The target was a YfcL family protein from Pseudidiomarina: MKTAYTDPELEQLLERFNKALFETDPMNTCCQENDNYDEYERIAATAVNYMVKGASERDAIEKALVDSFDDLVTEDKVDQVFTASVMKN

The starting nanobody, numbered sequentially rather than by an antibody scheme, was: QVQLVETGGGLVQPGGSLKLSCAASGSLSNFLRWGWYRQAPGKQRELVATMSFFGTTKSEDSVKGRFTISRDNAKNTVYLQMNSLKPEDTAVYYCNAERGLRTPKEYWGQGTQVTVSS

Co-folded model of the target and the binder:
């Protein structure tokens, strides 16, 4: 687990998480239909902050989603986002 | 609708200090970046300092070591601490907030006057 991030690394993580959230649209916001790439940007940024504090990538995504959507977040939704995030090399 | 309101400007002697505040009508977590800009009479608006969502700050060389941007998330407020003020710092200071990774959208305050005069 990485304990320090450079600014470029933080920005790359933010973009990767935002893209994964946009592509999977786990909360059915219709962001793809409306071409709203930035729909999840706050959640993506929050997930990066959780990673900076030591969370794993999956846990960070889960926590960021739960902060905004609470009980509507399911393990299956988190797994879909996480899988989309890591499929990009 | 996001609103940003600057306060804390005023008249100060050279060498003095001021702390500007920028209160947001909504949560600071809605933005990826905060900035302070200034515009002196007859000049273009220029960047003074920025802060990222992650807390990274940067200051322009002309104010480095003298001005510090900070924030208080509980108060939804961003600050500019200005020390060792000089007459050339005289300007209207504007708060700026930005969001959007692909299509950045900026929000601006109305500005607050800072006058440094002996």
């Amino acid at each position: 687990m990485k304990t320090a991030y450079t600014d470029p690394e933080l920005e790359q993580l933010l973009e990767r998480f935002n893209k994964a959230l946009f592509e999977t649209d786990p909360m059915n916001t219709c962001c793809q239909e409306n071409d709203n790439y930035d729909e999840y940007e706050r959640i993506a940024a929050t997930a990066v902050n959780y990673m900076v504090k030591g969370a794993s990538e999956r846990d960070a995504i889960e926590k960021a989603l739960v902060d905004s959507f609470d009980d509507l977040v399911t393990e299956d939704k988190v797994d879909q986002v996480f899988t989309a995030s890591v499929m990009k090399n | 609708q996001v609103q940003l309101v600057e306060t804390g400007g005023g008249l100060v002697q050279p060498g003095g200090s001021l702390k500007l505040s920028c209160a947001a009508s909504g949560s600071l977590s809605n933005f990826l970046r905060w900035g302070w800009y200034r515009q002196a009479p007859g000049k273009q608006r220029e960047l003074v300092a920025t802060m990222s969502f992650f807390g990274t700050t940067k200051s322009e060389d002309s104010v480095k070591g003298r001005f510090t941007i900070s924030r208080d998330n509980a108060k939804n407020t961003v600050y500019l601490q200005m020390n060792s003020l000089k007459p050339e710092d005289t300007a209207v200071y504007y708060c700026n907030a930005e969001r959007g990774l692909r299509t950045p959208k900026e929000y601006w305050g109305q500005g607050t006057q800072v006058t440094v005069s002996s």

All structures and outcomes here were computed, and none was tested at the bench.

## Step 1: CDR1 and CDR3

As a result of p.Leu32Gln, p.Arg102Ser and p.Thr103Ser in the nanobody, predicted affinity fell. Leu32 had rested against target Leu14 and Glu41, Arg102 had leaned on target Tyr37, and both CDR3 residues had made backbone hydrogen bonds to target Asp38. The variant could not be placed reliably. Lost side-chain packing was a plausible cause, though no single swap could be blamed.

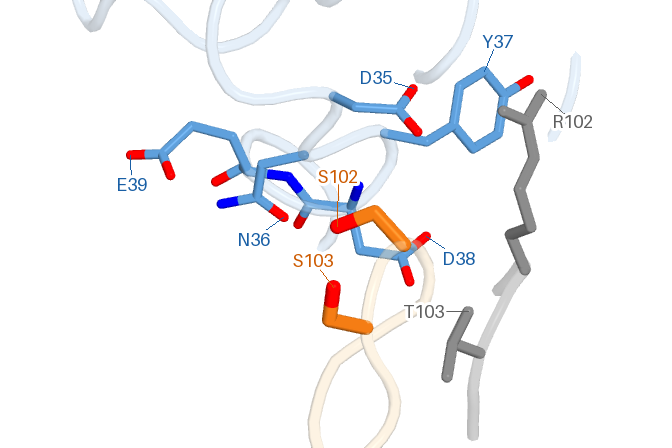
Swaps p.Arg102Ser and p.Thr103Ser are overlaid on the earlier pose near target Tyr37 and Asp38, with old side chains gray, new ones orange and target residues blue. Throughout, dashed lines are the polar contacts of just the one model drawn; the discussion ignores those that don't recur across predictions.

## Step 2: Position 29

The p.Ser29Arg variant was predicted to bind about as well as the current lead, still the starting design, and was not kept. Like serine, arginine only grazed target Arg42, an unpromising partner for another positive charge. Binder Arg102 gained a salt bridge to target Asp35, without evident benefit.

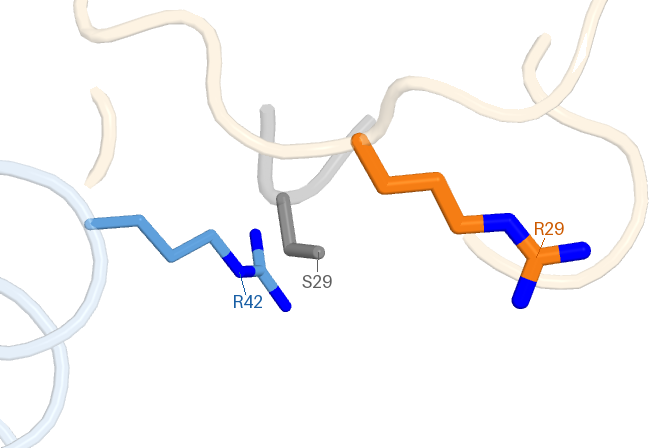
The p.Ser29Arg swap is shown beside target Arg42.

## Step 3: Position 102

For p.Arg102Tyr, modelled binding strength shrank. Arginine had packed against target Tyr37 and made a backbone hydrogen bond to Asp38, whereas the tyrosine variant had no dependable pose. With target Asp35 also nearby, this acidic loop probably suited a flexible cation better than a neutral ring.

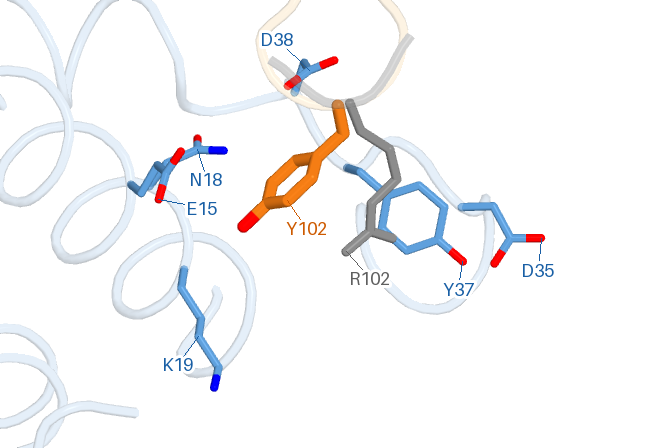
The p.Arg102Tyr swap is shown with target Asp35, Tyr37 and Asp38.

## Step 4: Position 105

Engineered into the current lead, p.Lys105Arg roughly preserved predicted binding. Lysine had made no lasting target contact and arginine retained its charge, so little change made sense, although the variant's pose was uncertain. The swap was not adopted here.

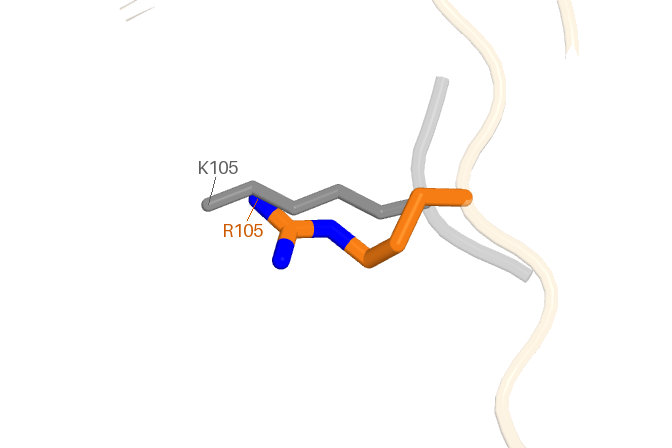
The p.Lys105Arg swap is shown with no target residue close enough to draw.

## Step 5: Positions 29 and 56

With p.Ser29Pro and p.Thr56Phe, computed affinity dropped. Ser29 had only brushed target Arg42, but Thr56 had packed against target Asp7 and hydrogen-bonded to it. No trustworthy pose emerged. Phenylalanine lacked the hydroxyl for that bond, and proline might have distorted CDR1.

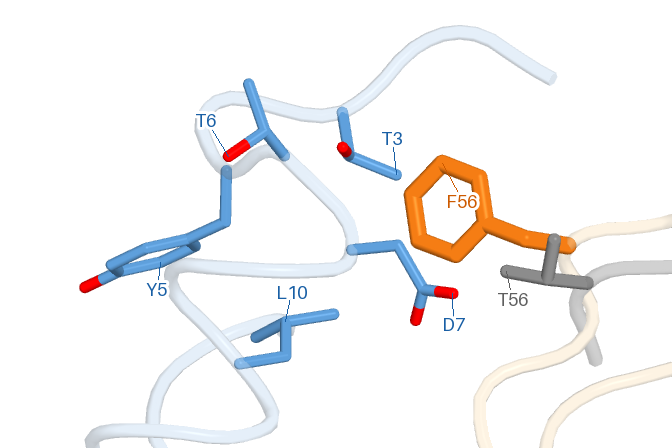
The p.Thr56Phe swap is shown near target Asp7 and Leu10.

## Step 6: All three loops

The variant carrying p.Ser29Trp, p.Thr56Lys and p.Leu101Ser was a worse predicted binder than the current lead. Leu101 had nestled against target Leu14 and Asn18, with backbone hydrogen bonds to Asp38 and Glu41. Serine could hardly fill that space, but the lost hydroxyl at 56 or added bulk at 29 might also have mattered. The binding arrangement was unresolved.

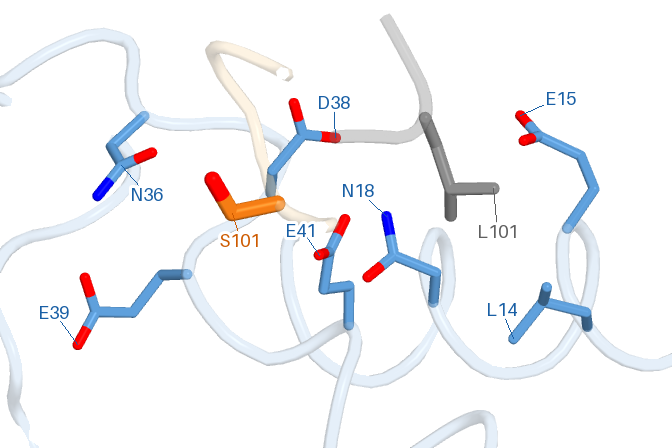
The p.Leu101Ser swap is overlaid on the earlier pose near target Leu14, Asn18, Asp38 and Glu41.

## Step 7: Position 30

For p.Asn30Asp, predicted binding strength stayed about level. A glancing contact with target Arg42 became a salt bridge, whose attraction was perhaps offset by the cost of pulling water off the charges. The current lead stood.

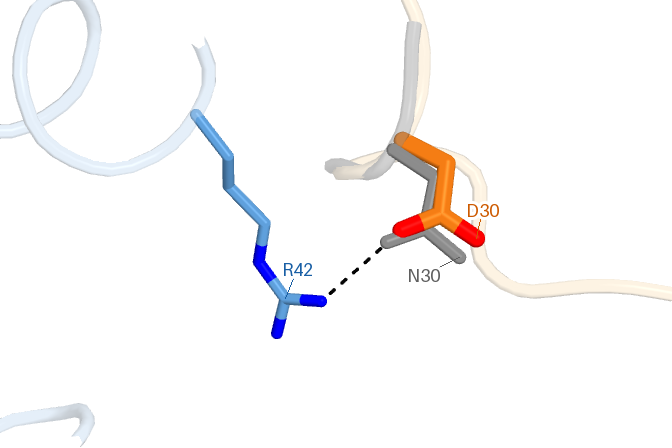
The p.Asn30Asp swap is shown beside target Arg42.

## Step 8: Position 56

Introducing p.Thr56Ser tightened modelled binding greatly, and this variant became the current lead. Serine kept the hydrogen bond to target Asp7 but gave up threonine's packing there.

The neighbouring binder rings also changed partners. Phe53 gained packing against target Leu14 and Val48 and lost it against Asn49, while Phe54 left Leu14 and Val48 and reached target Asp7. Removing one methyl group apparently let CDR2 settle differently on the hydrophobic patch.

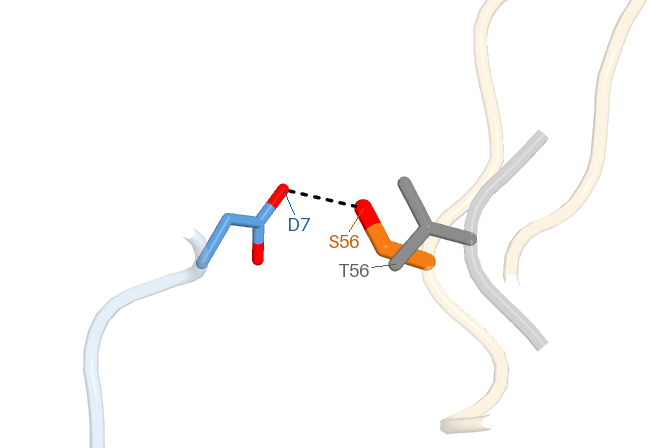
The p.Thr56Ser swap is shown beside target Asp7.

## Step 9: CDR2 and CDR3

As a result of p.Phe53Leu, p.Ser56Arg and p.Arg102Lys, much predicted affinity was lost. Phe53 had covered target Leu14, Ala45 and Val48, Ser56 had bonded to target Asp7, and Arg102 had bridged to target Asp35 while lying against Tyr37. With no reliable pose, the smaller hydrophobe, crowding at 56 and the missing guanidinium group all remained suspects.

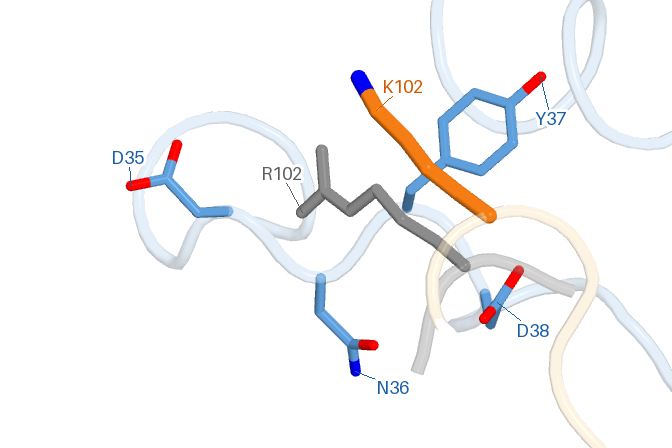
The p.Arg102Lys swap is shown with target Asp35, Tyr37 and Asp38.

## Step 10: Positions 29, 30 and 105

The variant combining p.Ser29Leu, p.Asn30Asp and p.Lys105Arg was a better predicted binder than the current lead, and all three swaps were carried forward. Two faint contacts with target Arg42 became packing from Leu29 and a salt bridge from Asp30, suiting arginine's hydrocarbon stem and charged tip. Position 105 still had no steady partner. Since the other two swaps had been neutral alone on the starting design, Leu29 or its pairing with Asp30 seemed the likeliest contributor.

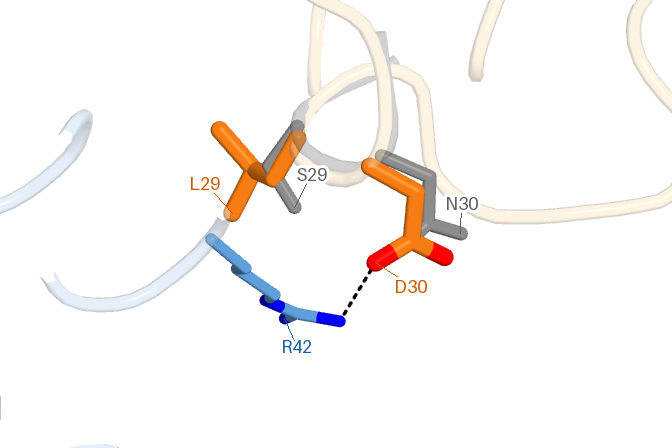
Swaps p.Asn30Asp and p.Ser29Leu are shown with target Arg42.

## Step 11: Positions 53, 54 and 100

For the p.Phe53Leu, p.Phe54Leu and p.Gly100Ile variant, computed binding strength shrank sharply. The swaps removed both CDR2 rings, one from target Leu14, Ala45 and Val48, the other from target Asp7, Leu10 and Glu11. Branched isoleucine might also have disturbed the backbone hydrogen bond from Gly100 to target Glu41, but no credible pose was available to check.

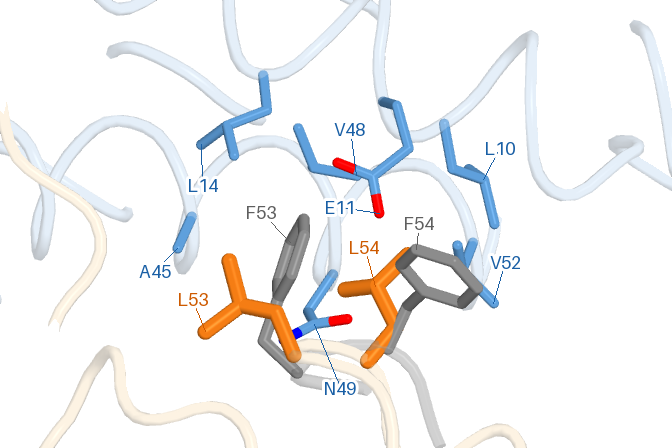
Swaps p.Phe53Leu and p.Phe54Leu are overlaid on the earlier pose near target Leu10, Leu14, Ala45 and Val48.

## Step 12: Positions 29 and 30

Built into the current lead, p.Leu29Asp and p.Asp30Asn loosened predicted binding. Both the packing and the salt bridge at target Arg42 faded to marginal contacts. Moving the negative charge one position along evidently did not replace the leucine and aspartate pair.

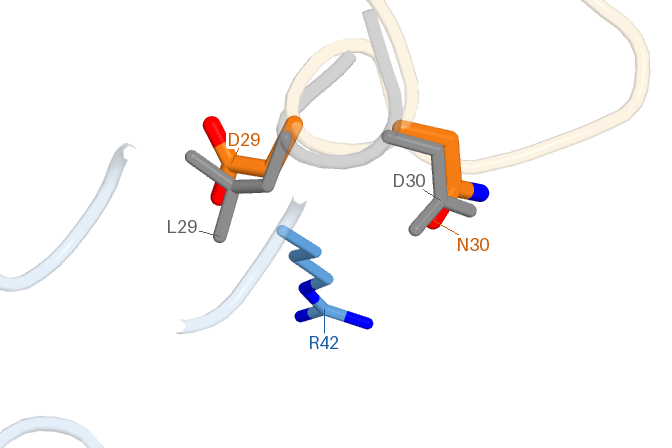
Swaps p.Asp30Asn and p.Leu29Asp are shown with target Arg42.

## Step 13: Positions 32 and 53

With p.Leu32Phe and p.Phe53Pro, modelled affinity fell steeply. Both original residues had packed against target Leu14, among others, and neither replacement held a stable contact. Binder Leu29 also lost its packing on target Arg42, as did Phe54 on target Asp7 and Glu11. New packing of Phe54 on target Val48 and Leu101 on target Glu41 did not compensate. The patch seemed to demand a particular shape as well as hydrophobicity.

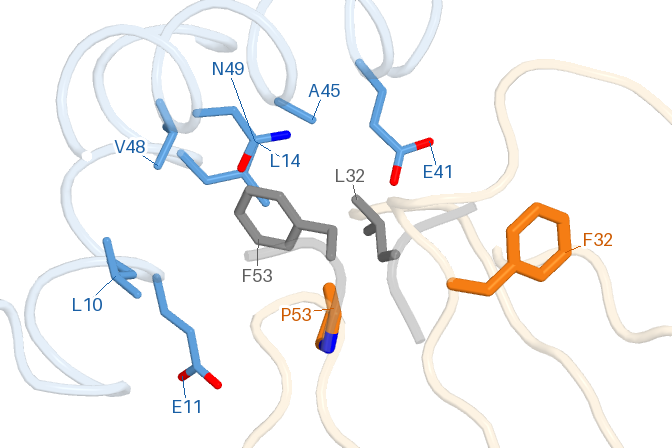
Swaps p.Phe53Pro and p.Leu32Phe are shown with target Leu14, Glu41, Ala45 and Val48.

## Step 14: Positions 32, 33 and 56

The p.Leu32Tyr, p.Arg33Leu and p.Ser56Pro variant was a far worse predicted binder than the current lead, and its placement was uncertain. It gave up the charge that had paired Arg33 with target Glu11 and the hydroxyl facing target Asp7. Tyrosine might also have been too large for leucine's spot against target Leu14 and Glu41.

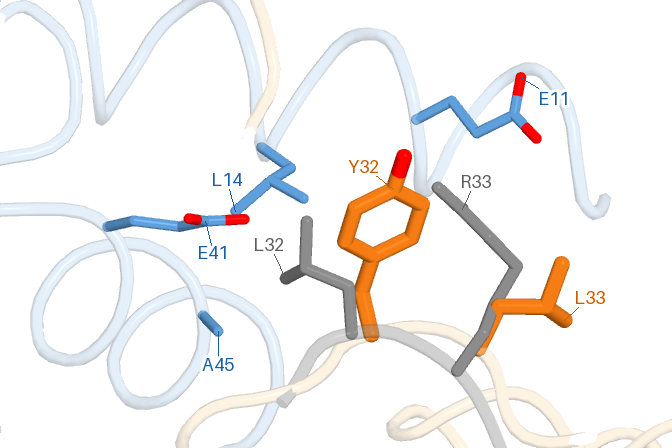
Swaps p.Leu32Tyr and p.Arg33Leu are shown with target Glu11, Leu14 and Glu41.

## Step 15: Positions 53, 101 and 103

For p.Phe53Leu, p.Leu101Val and p.Thr103Ile together, expected binding strength dropped heavily, leaving no convincing pose. Two side chains that had covered target Leu14 became smaller, and the CDR3 swaps could have upset backbone hydrogen bonds to target Asp38 and Glu41. Every variant containing p.Phe53Leu fared badly, but that swap was never tested alone.

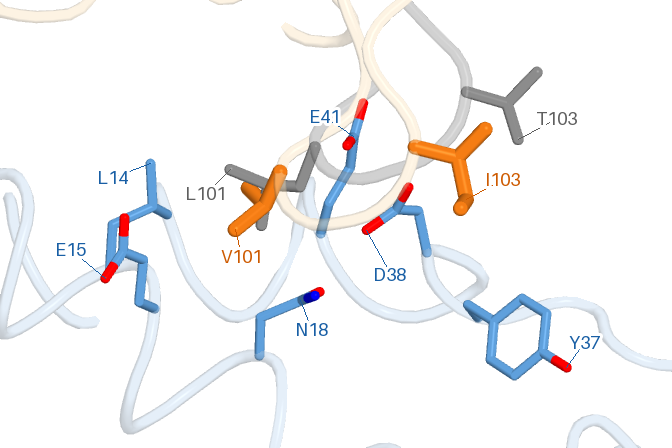
Swaps p.Leu101Val and p.Thr103Ile are shown with target Leu14, Asn18, Asp38 and Glu41.

## Step 16: Positions 52 and 54

Engineered into the current lead, p.Ser52Thr and p.Phe54Tyr tightened predicted binding, and both were kept. Tyr54 retained the ring's packing against target Asp7, Leu10 and Glu11 and added a hydrogen bond to Glu11. Neither residue at 52 touched the target consistently, so the new hydroxyl was the more plausible explanation, though it was not isolated.

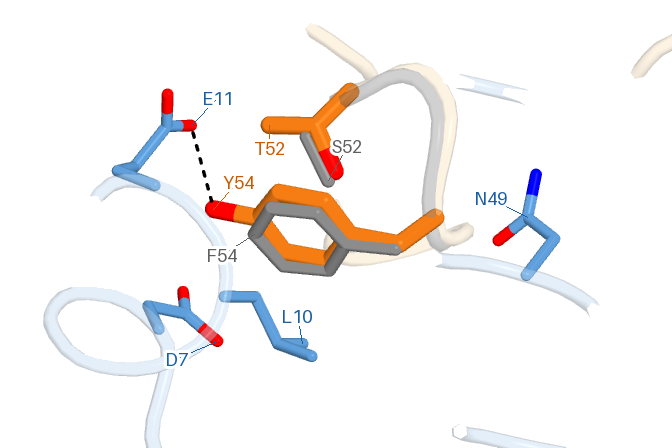
Swaps p.Phe54Tyr and p.Ser52Thr are shown with target Asp7, Leu10 and Glu11.

## Step 17: Position 33

As a result of p.Arg33Lys, predicted affinity was essentially neither gained nor lost, and arginine stayed. By then Arg33 only skimmed target Glu11, so probably little was sacrificed when lysine made no lasting contact.

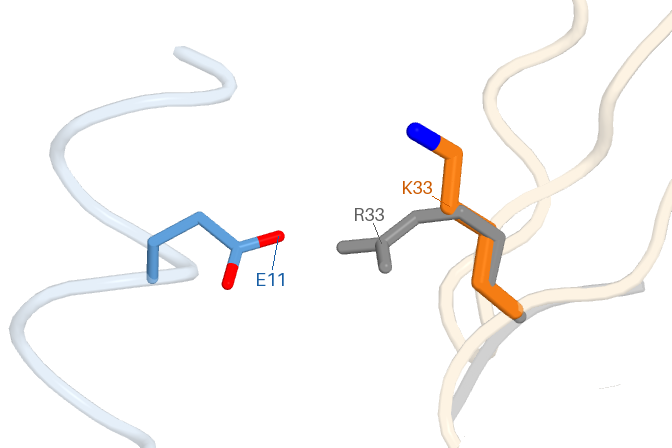
The p.Arg33Lys swap is shown near target Glu11.

## What the predictions favored

The best design came from step 16 and carried p.Ser29Leu, p.Asn30Asp, p.Ser52Thr, p.Phe54Tyr, p.Thr56Ser and p.Lys105Arg. It had a confidently modelled interface and was predicted to bind far better than the start.

Its sequence was: QVQLVETGGGLVQPGGSLKLSCAASGSLLDFLRWGWYRQAPGKQRELVATMTFYGSTKSEDSVKGRFTISRDNAKNTVYLQMNSLKPEDTAVYYCNAERGLRTPREYWGQGTQVTVSS

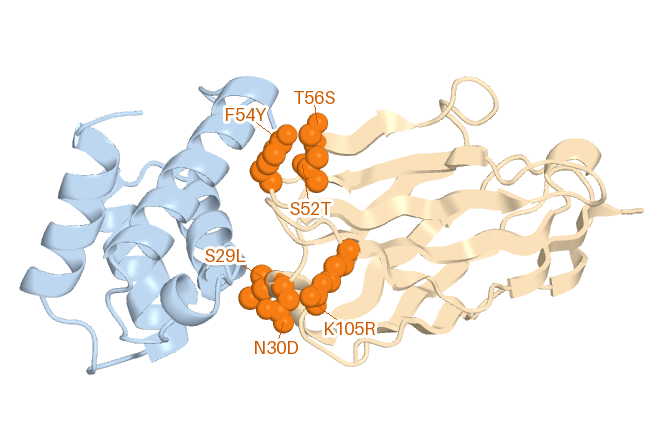
The whole final complex is shown with the target pale blue, the binder pale orange and side chains that differ from the start as orange spheres.

The predictions favored a closely fitted hydrophobic centre, with binder Leu32, Phe53 and Leu101 around target Leu14, and Phe53 extending to target Ala45 and Val48. Beside it, they preferred a small hydroxyl side chain at 56 for target Asp7, the clearest single gain, and apparently a hydrogen-bonding ring at 54 for target Glu11.

At the edges, they favored a hydrophobe at 29 with an acid at 30 against target Arg42, and arginine at 102 against target Asp35 and Tyr37. Binder Gly100 through Arg102 supplied backbone hydrogen bonds to target Asp38 and Glu41.

The predictions argued against tyrosine at 102 and against shifting the acid from 30 to 29. On evidence from combined swaps only, they also disfavored polar or aromatic replacements at 32, smaller residues at 53 or 101, bulk at 100, and large residues or proline at 56.